# Antibody Fv substitutions against a Nonomuraea Ig-like domain

The target is an Ig-like domain-containing protein from Nonomuraea: MVGWCIAVLGAAMLAAPSTQAAGGYICVTGEFSQGRVSAENCAGNGLRDVTVIIWYGDAGTYTCRNATFYPLASHLEATGCAV

Starting Fv (heavy chain H: and light chain L:, each numbered sequentially; unprefixed residues are the target's): VH: QVQLVQSGAEVKKPGSSVKVSCKASGGTFGIYPVSWVRQAPGQGLEWMGWIIAILGITNYAQKFQGRVIITADESSNTAYMELNSLKSEDTAVYYCAKPRERVRDDSDSPPPFLMDIWGQGTMVTVSS VL: DIVLTQTPLSLPVSLGDQASISCRSSQSLLRFDGLIQLHWYLQKPGQSPKLLIYKASNRASGVPDRFSGSGSGTDFTLKISRVEAEDLGVYFCSQLGKGLGTTFGAGTKLELK

A model of the two together, with the target as the first chain:
């Protein structure tokens, strides 16, 4: 997927029924345990069905069903995550 | 290996817009952010924002919020920075930059968002 | 916003001199995980900036060992043990904030006396 259009999927926010668009986060560090991601120094958006990229720590790309982003702390808590 | 090649110099009138391109040659942007930085003549560096194309997210410096639009086109490996409502103080060289791809173990990897590979710069002159 | 203050703004040297450039951050750059997102760039006349030092003290690929970076918290230093002609130009420090935005110092011009 490209920019917004830029995701090739065509700025294709999947037909999620909610007001939530598919989104993603990139985080400098993070931990993954038991389907949960707790990550720091993050930027991004989205509340459901998000992609989370962690650079250090439990580095990897995760797909998560739910995400809560704390913008003042740049902190992400995500659940329903799988590698 | 990746090189960033930018579009040519532009002369613009106040109130108009400019769109500068930044093409990745010898690779793709991948998961890496592409940042935009400008430098007015004789002045320092000023970060404008970045885009992570594969995630479809952008981040803009507060100073440029509302005037800058950063986009990318994965099919052409090209990122764009558009600056609207140009003023004479927008006269500057505009650079794109990205982190280097990881080639070594994680302990030596540069952090994400590090501006390691730079384009050659695009001079934008805004004059009446 | 985090402000980076570089000193001096102009540093006249003779070739072979030691040089020391300071970057002071308005807030600590030390993260809870120990990472320090303070970086140094050199911009030679007519060129794009080039990365010299990342994470306060790591030399980028191809950077000679006469360059060294140090510091933590709020006070950071770039040192050049013996200045060569190719080292002349403007040095910028930069930092990556919690919101993943970048700020730069104003620059230090390293120039011949």
């Amino acid at each position: 997927m490209v920019g917004w259009c830029i995701a090739v999927l065509g700025a294709a926010m999947l037909a999620a029924p909610s007001t939530q668009a598919a989104g993603g986060y990139i985080c400098v560090t993070g931990e993954f345990s038991q389907g949960r991601v707790s990550a720091e120094n993050c930027a991004g958006n989205g509340l459901r069905d998000v992609t989370v990229i962690i650079w250090y720590g439990d580095a990897g790309t995760y797909t998560c069903r739910n995400a809560t982003f704390y913008p003042l702390a740049s902190h992400l808590e995500a659940t329903g995550c799988a590698v | 290996q990746v090189q960033l090649v930018q579009s040519g110099a532009e002369v613009k009138k106040p109130g108009s817009s400019v769109k500068v391109s930044c093409k990745a040659s010898g690779g793709t942007f991948g998961i890496y952010p592409v940042s935009w930085v400008r430098q007015a003549p004789g002045q320092g560096l000023e970060w404008m924002g970045w885009i992570i194309a594969i995630l479809g997210i952008t981040n803009y410096a507060q100073k440029f919020q509302g005037r800058v639009i950063i986009t990318a086109d994965e099919s052409s490996n090209t990122a764009y920075m558009e600056l609207n409502s140009l003023k004479s103080e927008d006269t500057a060289v505009y650079y794109c930059a990205k982190p280097r791809e990881r080639v070594r173990d994680d302990s030596d990897s540069p952090p994400p968002f590090l501006m390691d590979i730079w384009g050659q710069g695009t001079m934008v002159t805004v004059s009446s | 916003d985090i402000v980076l203050t570089q000193t001096p703004l102009s540093l006249p040297v003779s070739l072979g001199d030691q040089a020391s450039i300071s970057c002071r951050s308005s807030q600590s750059l030390l993260r809870f995980d120990g990472l320090i997102q303070l970086h140094w760039y050199l911009q030679k006349p007519g060129q794009s900036p080039k990365l010299l030092i990342y994470k306060a003290s790591n030399r980028a690929s191809g950077v000679p060992d006469r360059f060294s970076g140090s510091g933590s918290g709020t006070d950071f230093t770039l040192k050049i043990s013996r200045v060569e002609a190719e080292d002349l130009g403007v040095y910028f420090c930069s930092q990556l904030g919690k919101g993943l935005g970048t700020t730069f110092g104003a620059g230090t011009k390293l120039e011949l006396k």

All structures and binding outcomes here are computer predictions, not measurements.

## 1. H:I57V, L:L35E, L:G97N

H:Ile57 in CDR-H2 rests against Gly44, L:Leu35 in CDR-L1 lies against Tyr56, and L:Gly97 in CDR-L3 grazes Asn41. With all three replaced, predicted binding is reduced, and the starting design stays.

The Fv shifts. H:Val57 still reaches Gly44, but neither new light-chain residue holds a contact. Trading a nonpolar partner of Tyr56 for a carboxylate may contribute, though the substitutions cannot be separated.

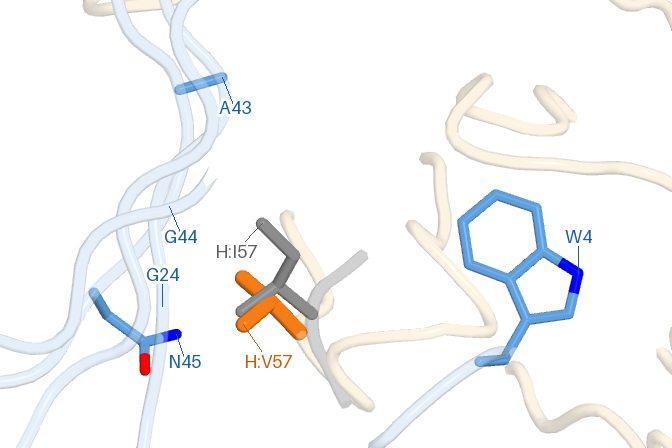
H:I57V near Gly24, Ala43, Gly44 and Asn45, with the old side chain gray, the new one orange and target residues blue. Only one of the repeated predictions is pictured each time, with dashes for its possible hydrogen bonds; a bond that most other predictions lack is treated as absent in the text.

## 2. H:I54K

H:Ile54 sits in CDR-H2 without a stable hold on the target. Lysine here gives a large predicted gain, and this variant becomes the best design so far.

H:Lys54 makes no lasting contact either, although H:Pro111 in CDR-H3 now meets Tyr56. Lysine may suit an exposed position better than isoleucine, but the contacts do not explain so large an effect.

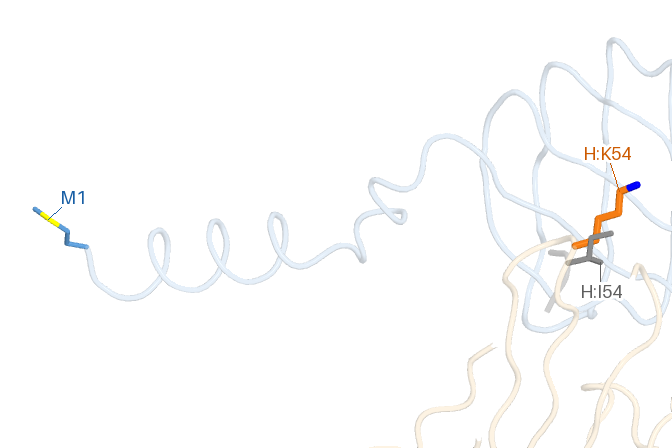
H:I54K with the target's Met1.

## 3. H:L114A

H:Leu114 in CDR-H3 has no consistent partner on the target. Shortening it to alanine lowers predicted affinity sharply, so leucine stays.

The variant cannot be placed on the target with confidence. The leucine may support CDR-H3 from within the antibody, positioning neighbours that do touch the target.

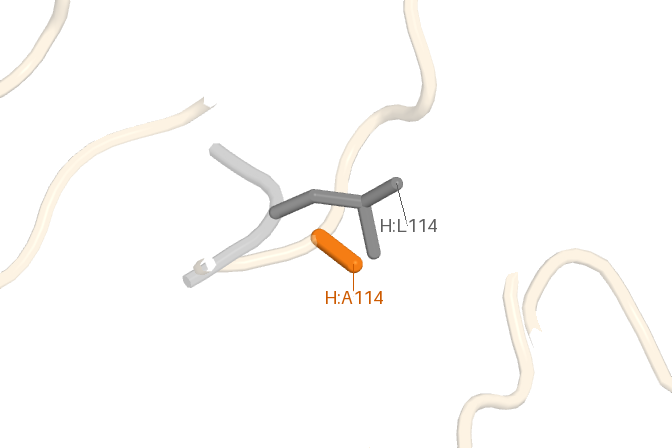
H:L114A laid onto the earlier design's pose, with no target residue close enough to draw.

## 4. H:I31F

H:Ile31 in CDR-H1 leans on Ile53, a strand residue. The phenylalanine variant is a much poorer predicted binder and is dropped.

H:Phe31 keeps that contact, but H:Leu55 loses Thr51 and Ile53, and H:Ile57 loses Gly24. New contacts from H:Ile57 to Asn45 and H:Pro112 to Val28 evidently do not compensate. The ring may crowd CDR-H2 away from a surface the two loops share.

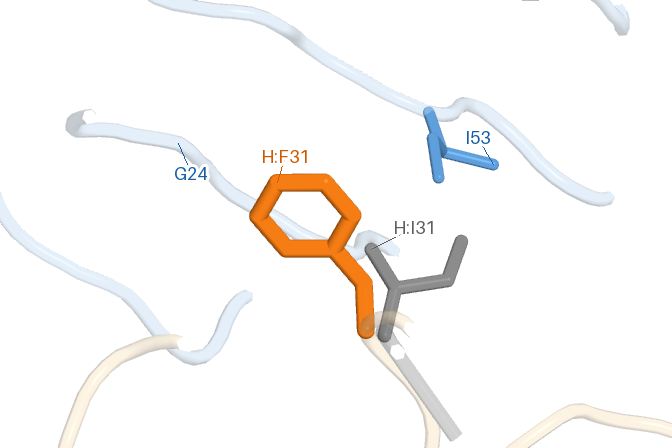
H:I31F with Gly24 and Ile53, the old binder laid onto the new pose.

## 5. L:G34F, L:K98L, L:G99Q

L:Gly34 in CDR-L1 makes no regular contact. In CDR-L3, L:Lys98 brushes Asn41 and Ser74, and L:Gly99 brushes Ala43 and Ser74. Predicted binding is improved, and all three substitutions are carried forward.

L:Leu98 nestles against Ser74 and hydrogen-bonds to it through its own backbone. L:Phe34 lightly touches Val28 and Asn41, L:Gln99 skims Ala43, Pro71 and Ser74, and H:Leu55 releases Tyr25. A closer light-chain fit is plausible, but this variant alone cannot assign credit.

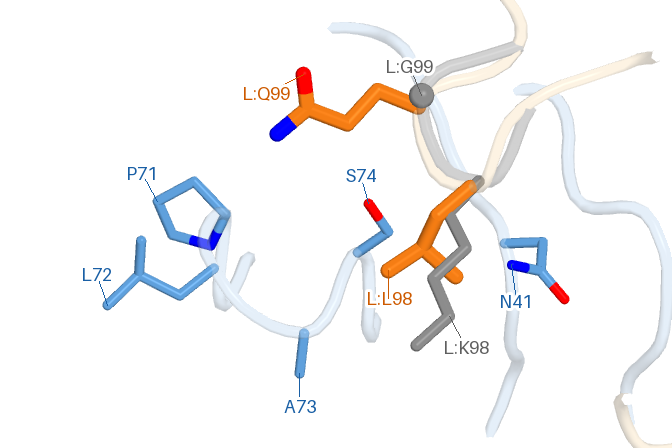
L:K98L and L:G99Q beside Asn41, Pro71, Leu72, Ala73 and Ser74.

## 6. L:F34G

This substitution restores glycine at L:Phe34, which only grazes Val28 and Asn41. The result is a large predicted loss, so phenylalanine is kept.

Glycine makes no contact and the Fv repositions. H:Tyr32 and H:Arg102 lose their interactions with Trp55, and H:Trp50 leaves Ala43, while H:Phe113 finds Trp55 and L:Arg31 finds Tyr56. In this background phenylalanine matters more than its light contacts suggest, perhaps because it steadies CDR-L1 where glycine allows movement.

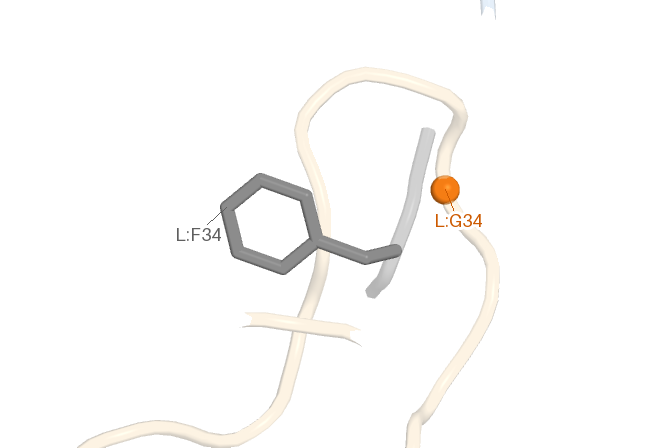
L:F34G with the old binder laid onto the new pose and no target residue close enough to draw.

## 7. H:R102Y, H:P112F, H:F113A, L:L98Q

In CDR-H3, H:Arg102 lies against Trp55 and hydrogen-bonds to its backbone, H:Pro112 also touches Trp55, and H:Phe113 covers Ile26. L:Leu98 engages Ser74. Predicted affinity is far lower, and none of the four substitutions is retained.

H:Tyr102 and H:Ala113 lose touch with the target, as H:Pro111 does with Tyr56. H:Phe112 spreads over Ile26, Val28 and Trp55, and L:Gln98 hydrogen-bonds to Asn41 and Ala73 through backbone groups. These additions may not make up for losing the proline's rigidity and the neighbouring ring.

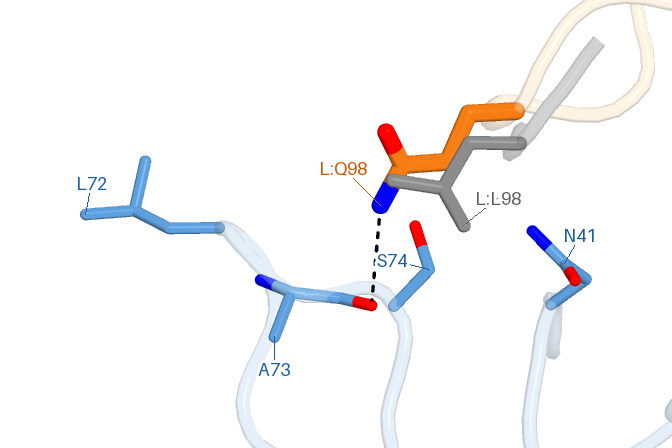
L:L98Q among Asn41, Leu72, Ala73 and Ser74.

## 8. H:I57E

In the best design so far, H:Ile57 lies across Gly24 and Tyr25. Glutamate greatly reduces predicted binding and is not adopted.

H:Glu57 instead touches Gly44 and hydrogen-bonds to Asn45. That bond probably cannot repay the lost nonpolar packing and the cost of drawing a charge out of water.

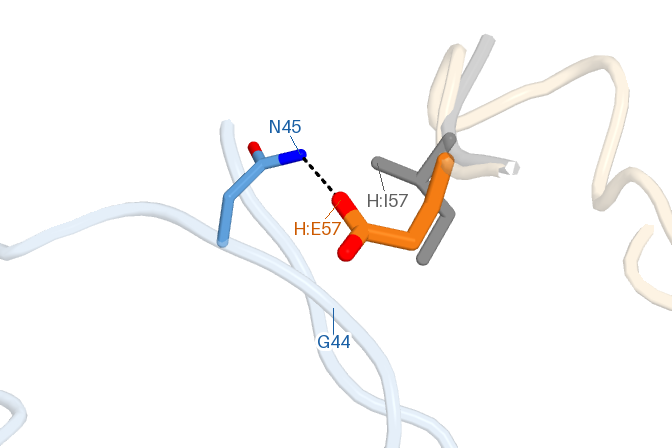
H:I57E near Gly44 and Asn45, the old binder laid onto the new pose.

## 9. H:I52V, H:E101Q, H:S109L, L:R31Q

H:Ile52 in CDR-H2 contacts Ile26, and the backbone of H:Ser109 in CDR-H3 hydrogen-bonds to Tyr56. H:Glu101 (CDR-H3) and L:Arg31 (CDR-L1) have no steady partners. This variant is a better predicted binder and becomes the best design so far.

H:Val52 keeps Ile26, and H:Leu109 preserves the backbone bond while adding contact with Trp55. Neither glutamine engages the target. H:Ile31 gains Trp55 and H:Ile57 gains Ile26, whereas H:Arg102 leaves Trp55 and H:Pro111 loosens from Tyr56. Surrounding the indole with aliphatic side chains may help, though no substitution is isolated.

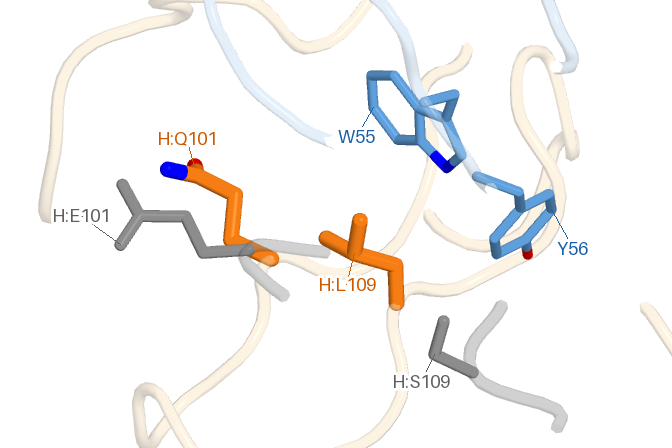
H:S109L and H:E101Q with Trp55 and Tyr56.

## 10. H:I31G, H:P111V, H:F113P, L:L35F

H:Ile31 touches Ile53 and Trp55, H:Pro111 skims Trp55 and Tyr56, and H:Phe113 sits on Ile26. L:Leu35 spans Val28, Thr29 and Tyr56. A large predicted loss follows, and the set is discarded.

The three new heavy-chain residues make only glancing contacts, and L:Phe35 retains just Thr29. Backbone bonds from H:Leu109 and H:Pro110 to Tyr56, and from L:Leu98 to Asn41, disappear. CDR-L3 picks up contacts with Ile26, Phe69 and Ser74, but these probably cannot offset the thinner hydrophobic coverage.

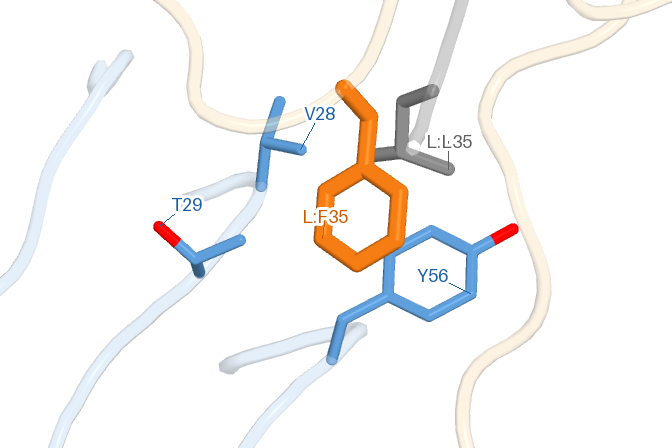
L:L35F beside Val28, Thr29 and Tyr56.

## 11. H:V52S, H:P112I, L:L98F, L:Q99R

H:Val52 meets Ile26, and H:Pro112 fits against Val28, Trp55 and Tyr56. The L:Leu98 backbone hydrogen-bonds to Asn41 and Ser74, while L:Gln99 bonds to the Pro71 backbone. Predicted binding is strongly reduced, so all four residues stay.

The Fv moves, leaving H:Ser52 just brushing Ile26, H:Ile112 just brushing Ile53, and both light-chain replacements disengaged. H:Pro33 and H:Leu55 reach Ile26, but H:Ile31 loses Trp55, and the H:Leu109 and H:Pro110 bonds to Tyr56 vanish. Both CDR3 loops may depend on shapes these replacements disturb.

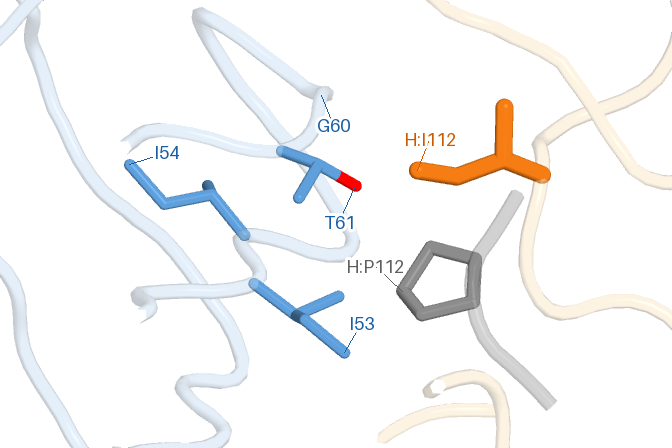
H:P112I near Ile53, Ile54, Gly60 and Thr61, the old binder laid onto the new pose.

## 12. H:P112A, H:F113W, L:L100V

H:Pro112 contacts Val28, Trp55 and Tyr56, next to H:Phe113 on Ile26. L:Leu100 in CDR-L3 lies along Asn41, Cys42 and Ala43. This combination has much lower predicted affinity and is set aside.

In an altered orientation, H:Ala112 keeps Trp55 and Tyr56, adding a backbone bond to the latter, and H:Trp113 trades Ile26 for Val28 and Trp55. L:Val100 loses contact, H:Trp50 leaves Ala43, and H:Leu109 and H:Pro110 each lose a backbone bond. Extra contacts around Trp55 and Tyr56 apparently cannot replace the hold on Ile26 and Ala43.

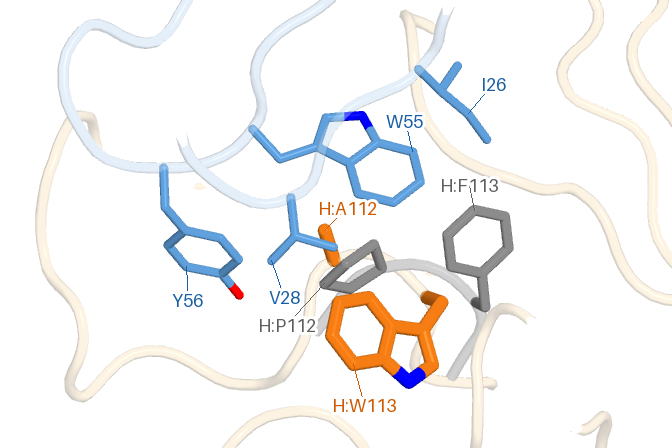
H:P112A and H:F113W with Ile26, Val28, Trp55 and Tyr56.

## 13. H:Y32G, H:L55K, H:I57T, L:L35F

H:Tyr32 in CDR-H1 rests on Trp55. In CDR-H2, H:Leu55 covers Gly24, Thr51 and Ile53, and H:Ile57 covers Gly24 through Ile26 plus Gly44. L:Leu35 touches Val28, Thr29 and Tyr56. The variant is a far poorer predicted binder and goes no further.

The Fv docks differently. H:Lys55 touches Gly57 and forms a salt bridge with Asp58, H:Thr57 grazes Ala59, H:Gly32 grazes Tyr56, and L:Phe35 meets Ile26. The ion pair seems a poor exchange for CDR-H2's nonpolar fit on the strands.

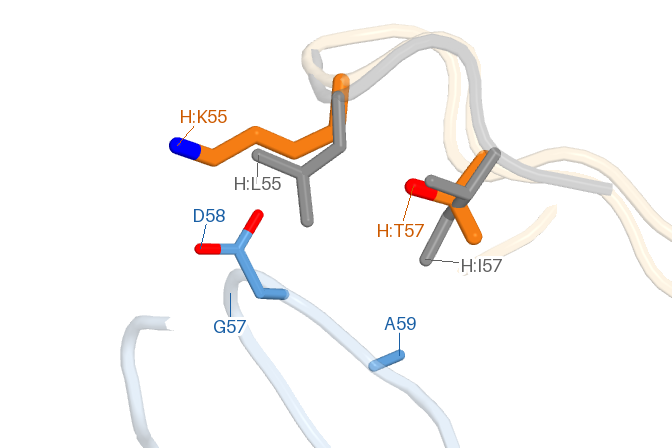
H:L55K and H:I57T near the target's Gly57, Asp58 and Ala59, the old binder laid onto the new pose.

## 14. H:Y32F, H:L55T, H:I57Y

H:Tyr32 contacts Trp55, while H:Leu55 and H:Ile57 share the strand surface around Gly24. Replacing them brings a steep predicted loss, leaving the best design so far in place.

The binder is displaced, and none of the new residues holds a contact. L:Leu35 also loses Val28 and Tyr56, and H:Leu109 loses its bond to Tyr56. Threonine may be too short and polar, and tyrosine too bulky, for this surface; the missing hydroxyl of H:Phe32 cannot be judged separately.

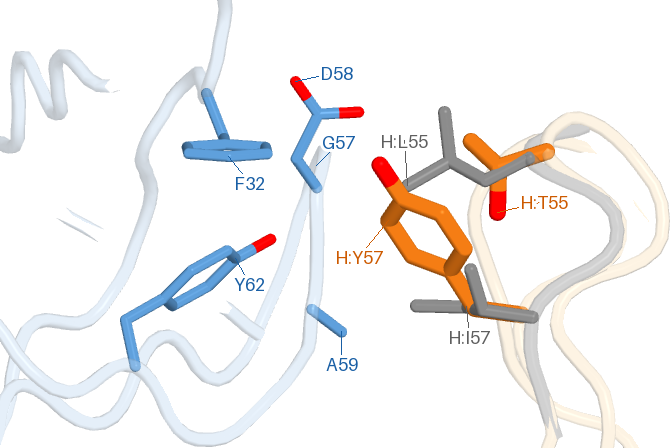
H:I57Y and H:L55T near the target's Phe32, Gly57, Asp58, Ala59 and Tyr62, the old binder laid onto the new pose.

## 15. H:I31G, H:V52L, H:L55Y, H:L109A

H:Ile31 touches Ile53 and Trp55, H:Val52 touches Ile26, and H:Leu55 touches Gly24, Thr51 and Ile53. H:Leu109 lies against Trp55 and bonds to Tyr56. Predicted binding is greatly reduced, and the substitutions are not kept.

H:Leu52 retains Ile26, and H:Tyr55 exchanges Gly24 for Thr61. H:Gly31 loses contact, and H:Ala109 only skims Trp55 and Tyr56. H:Pro110 and L:Leu35 release Tyr56, and H:Ile57 leaves Ile26 as L:Leu100 reaches it. Removing two side chains from around Trp55 is a plausible contributor.

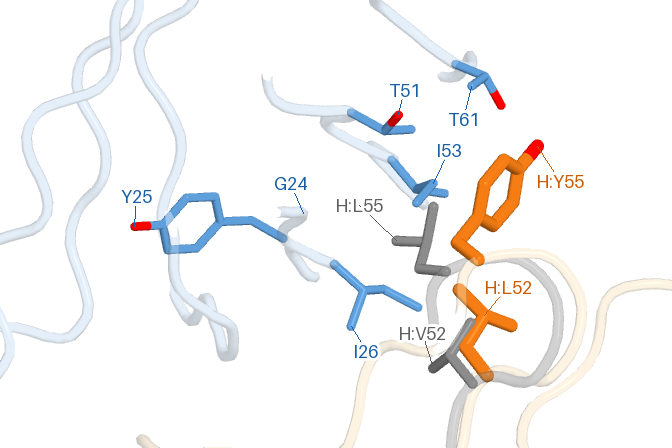
H:L55Y and H:V52L with Gly24, Tyr25, Ile26, Thr51, Ile53 and Thr61.

## The final design

Variant 9 is the best overall, with a confidently modelled interface and far better predicted binding than the start. It carries H:I52V, H:I54K, H:E101Q, H:S109L, L:R31Q, L:G34F, L:K98L and L:G99Q.

Final sequence: VH: QVQLVQSGAEVKKPGSSVKVSCKASGGTFGIYPVSWVRQAPGQGLEWMGWIVAKLGITNYAQKFQGRVIITADESSNTAYMELNSLKSEDTAVYYCAKPRQRVRDDSDLPPPFLMDIWGQGTMVTVSS VL: DIVLTQTPLSLPVSLGDQASISCRSSQSLLQFDFLIQLHWYLQKPGQSPKLLIYKASNRASGVPDRFSGSGSGTDFTLKISRVEAEDLGVYFCSQLGLQLGTTFGAGTKLELK

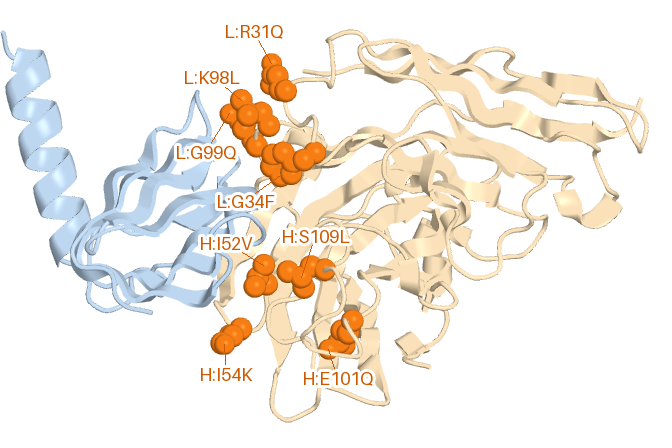
The final complex, with the target pale blue, the binder pale orange and side chains that differ from the start as orange spheres.

## What this target wants

The predictions favor nonpolar coverage of the Trp55–Tyr56 loop and the strand surface around Ile26. H:Ile31, H:Tyr32, H:Pro33, H:Leu109 and H:Pro112 surround Trp55, while L:Phe34 and L:Leu35 meet Tyr56 and Thr29. On the strands, branched aliphatic residues suit H:Val52, H:Leu55 and H:Ile57, with the rings of H:Trp50 and H:Phe113 against Ile26.

Hydrogen bonds come mostly from the binder's backbone: H:Leu109 and H:Pro110 to the aromatic loop, and L:Leu98 to Asn41 and Ser74. Nearby, L:Gln99 bonds to Pro71 and L:Leu100 covers Asn41 through Ala43.

Single substitutions give the clearest evidence. They favor keeping H:Lys54 and H:Leu114, although neither has a steady target contact, and argue against phenylalanine at H:31, glutamate at H:57 and glycine at L:34. Combined substitutions suggest, less certainly, keeping H:Pro112, H:Phe113 and the leucines at H:55 and L:35. Throughout, the predictions disfavor giving up established nonpolar packing for a new hydrogen bond or salt bridge.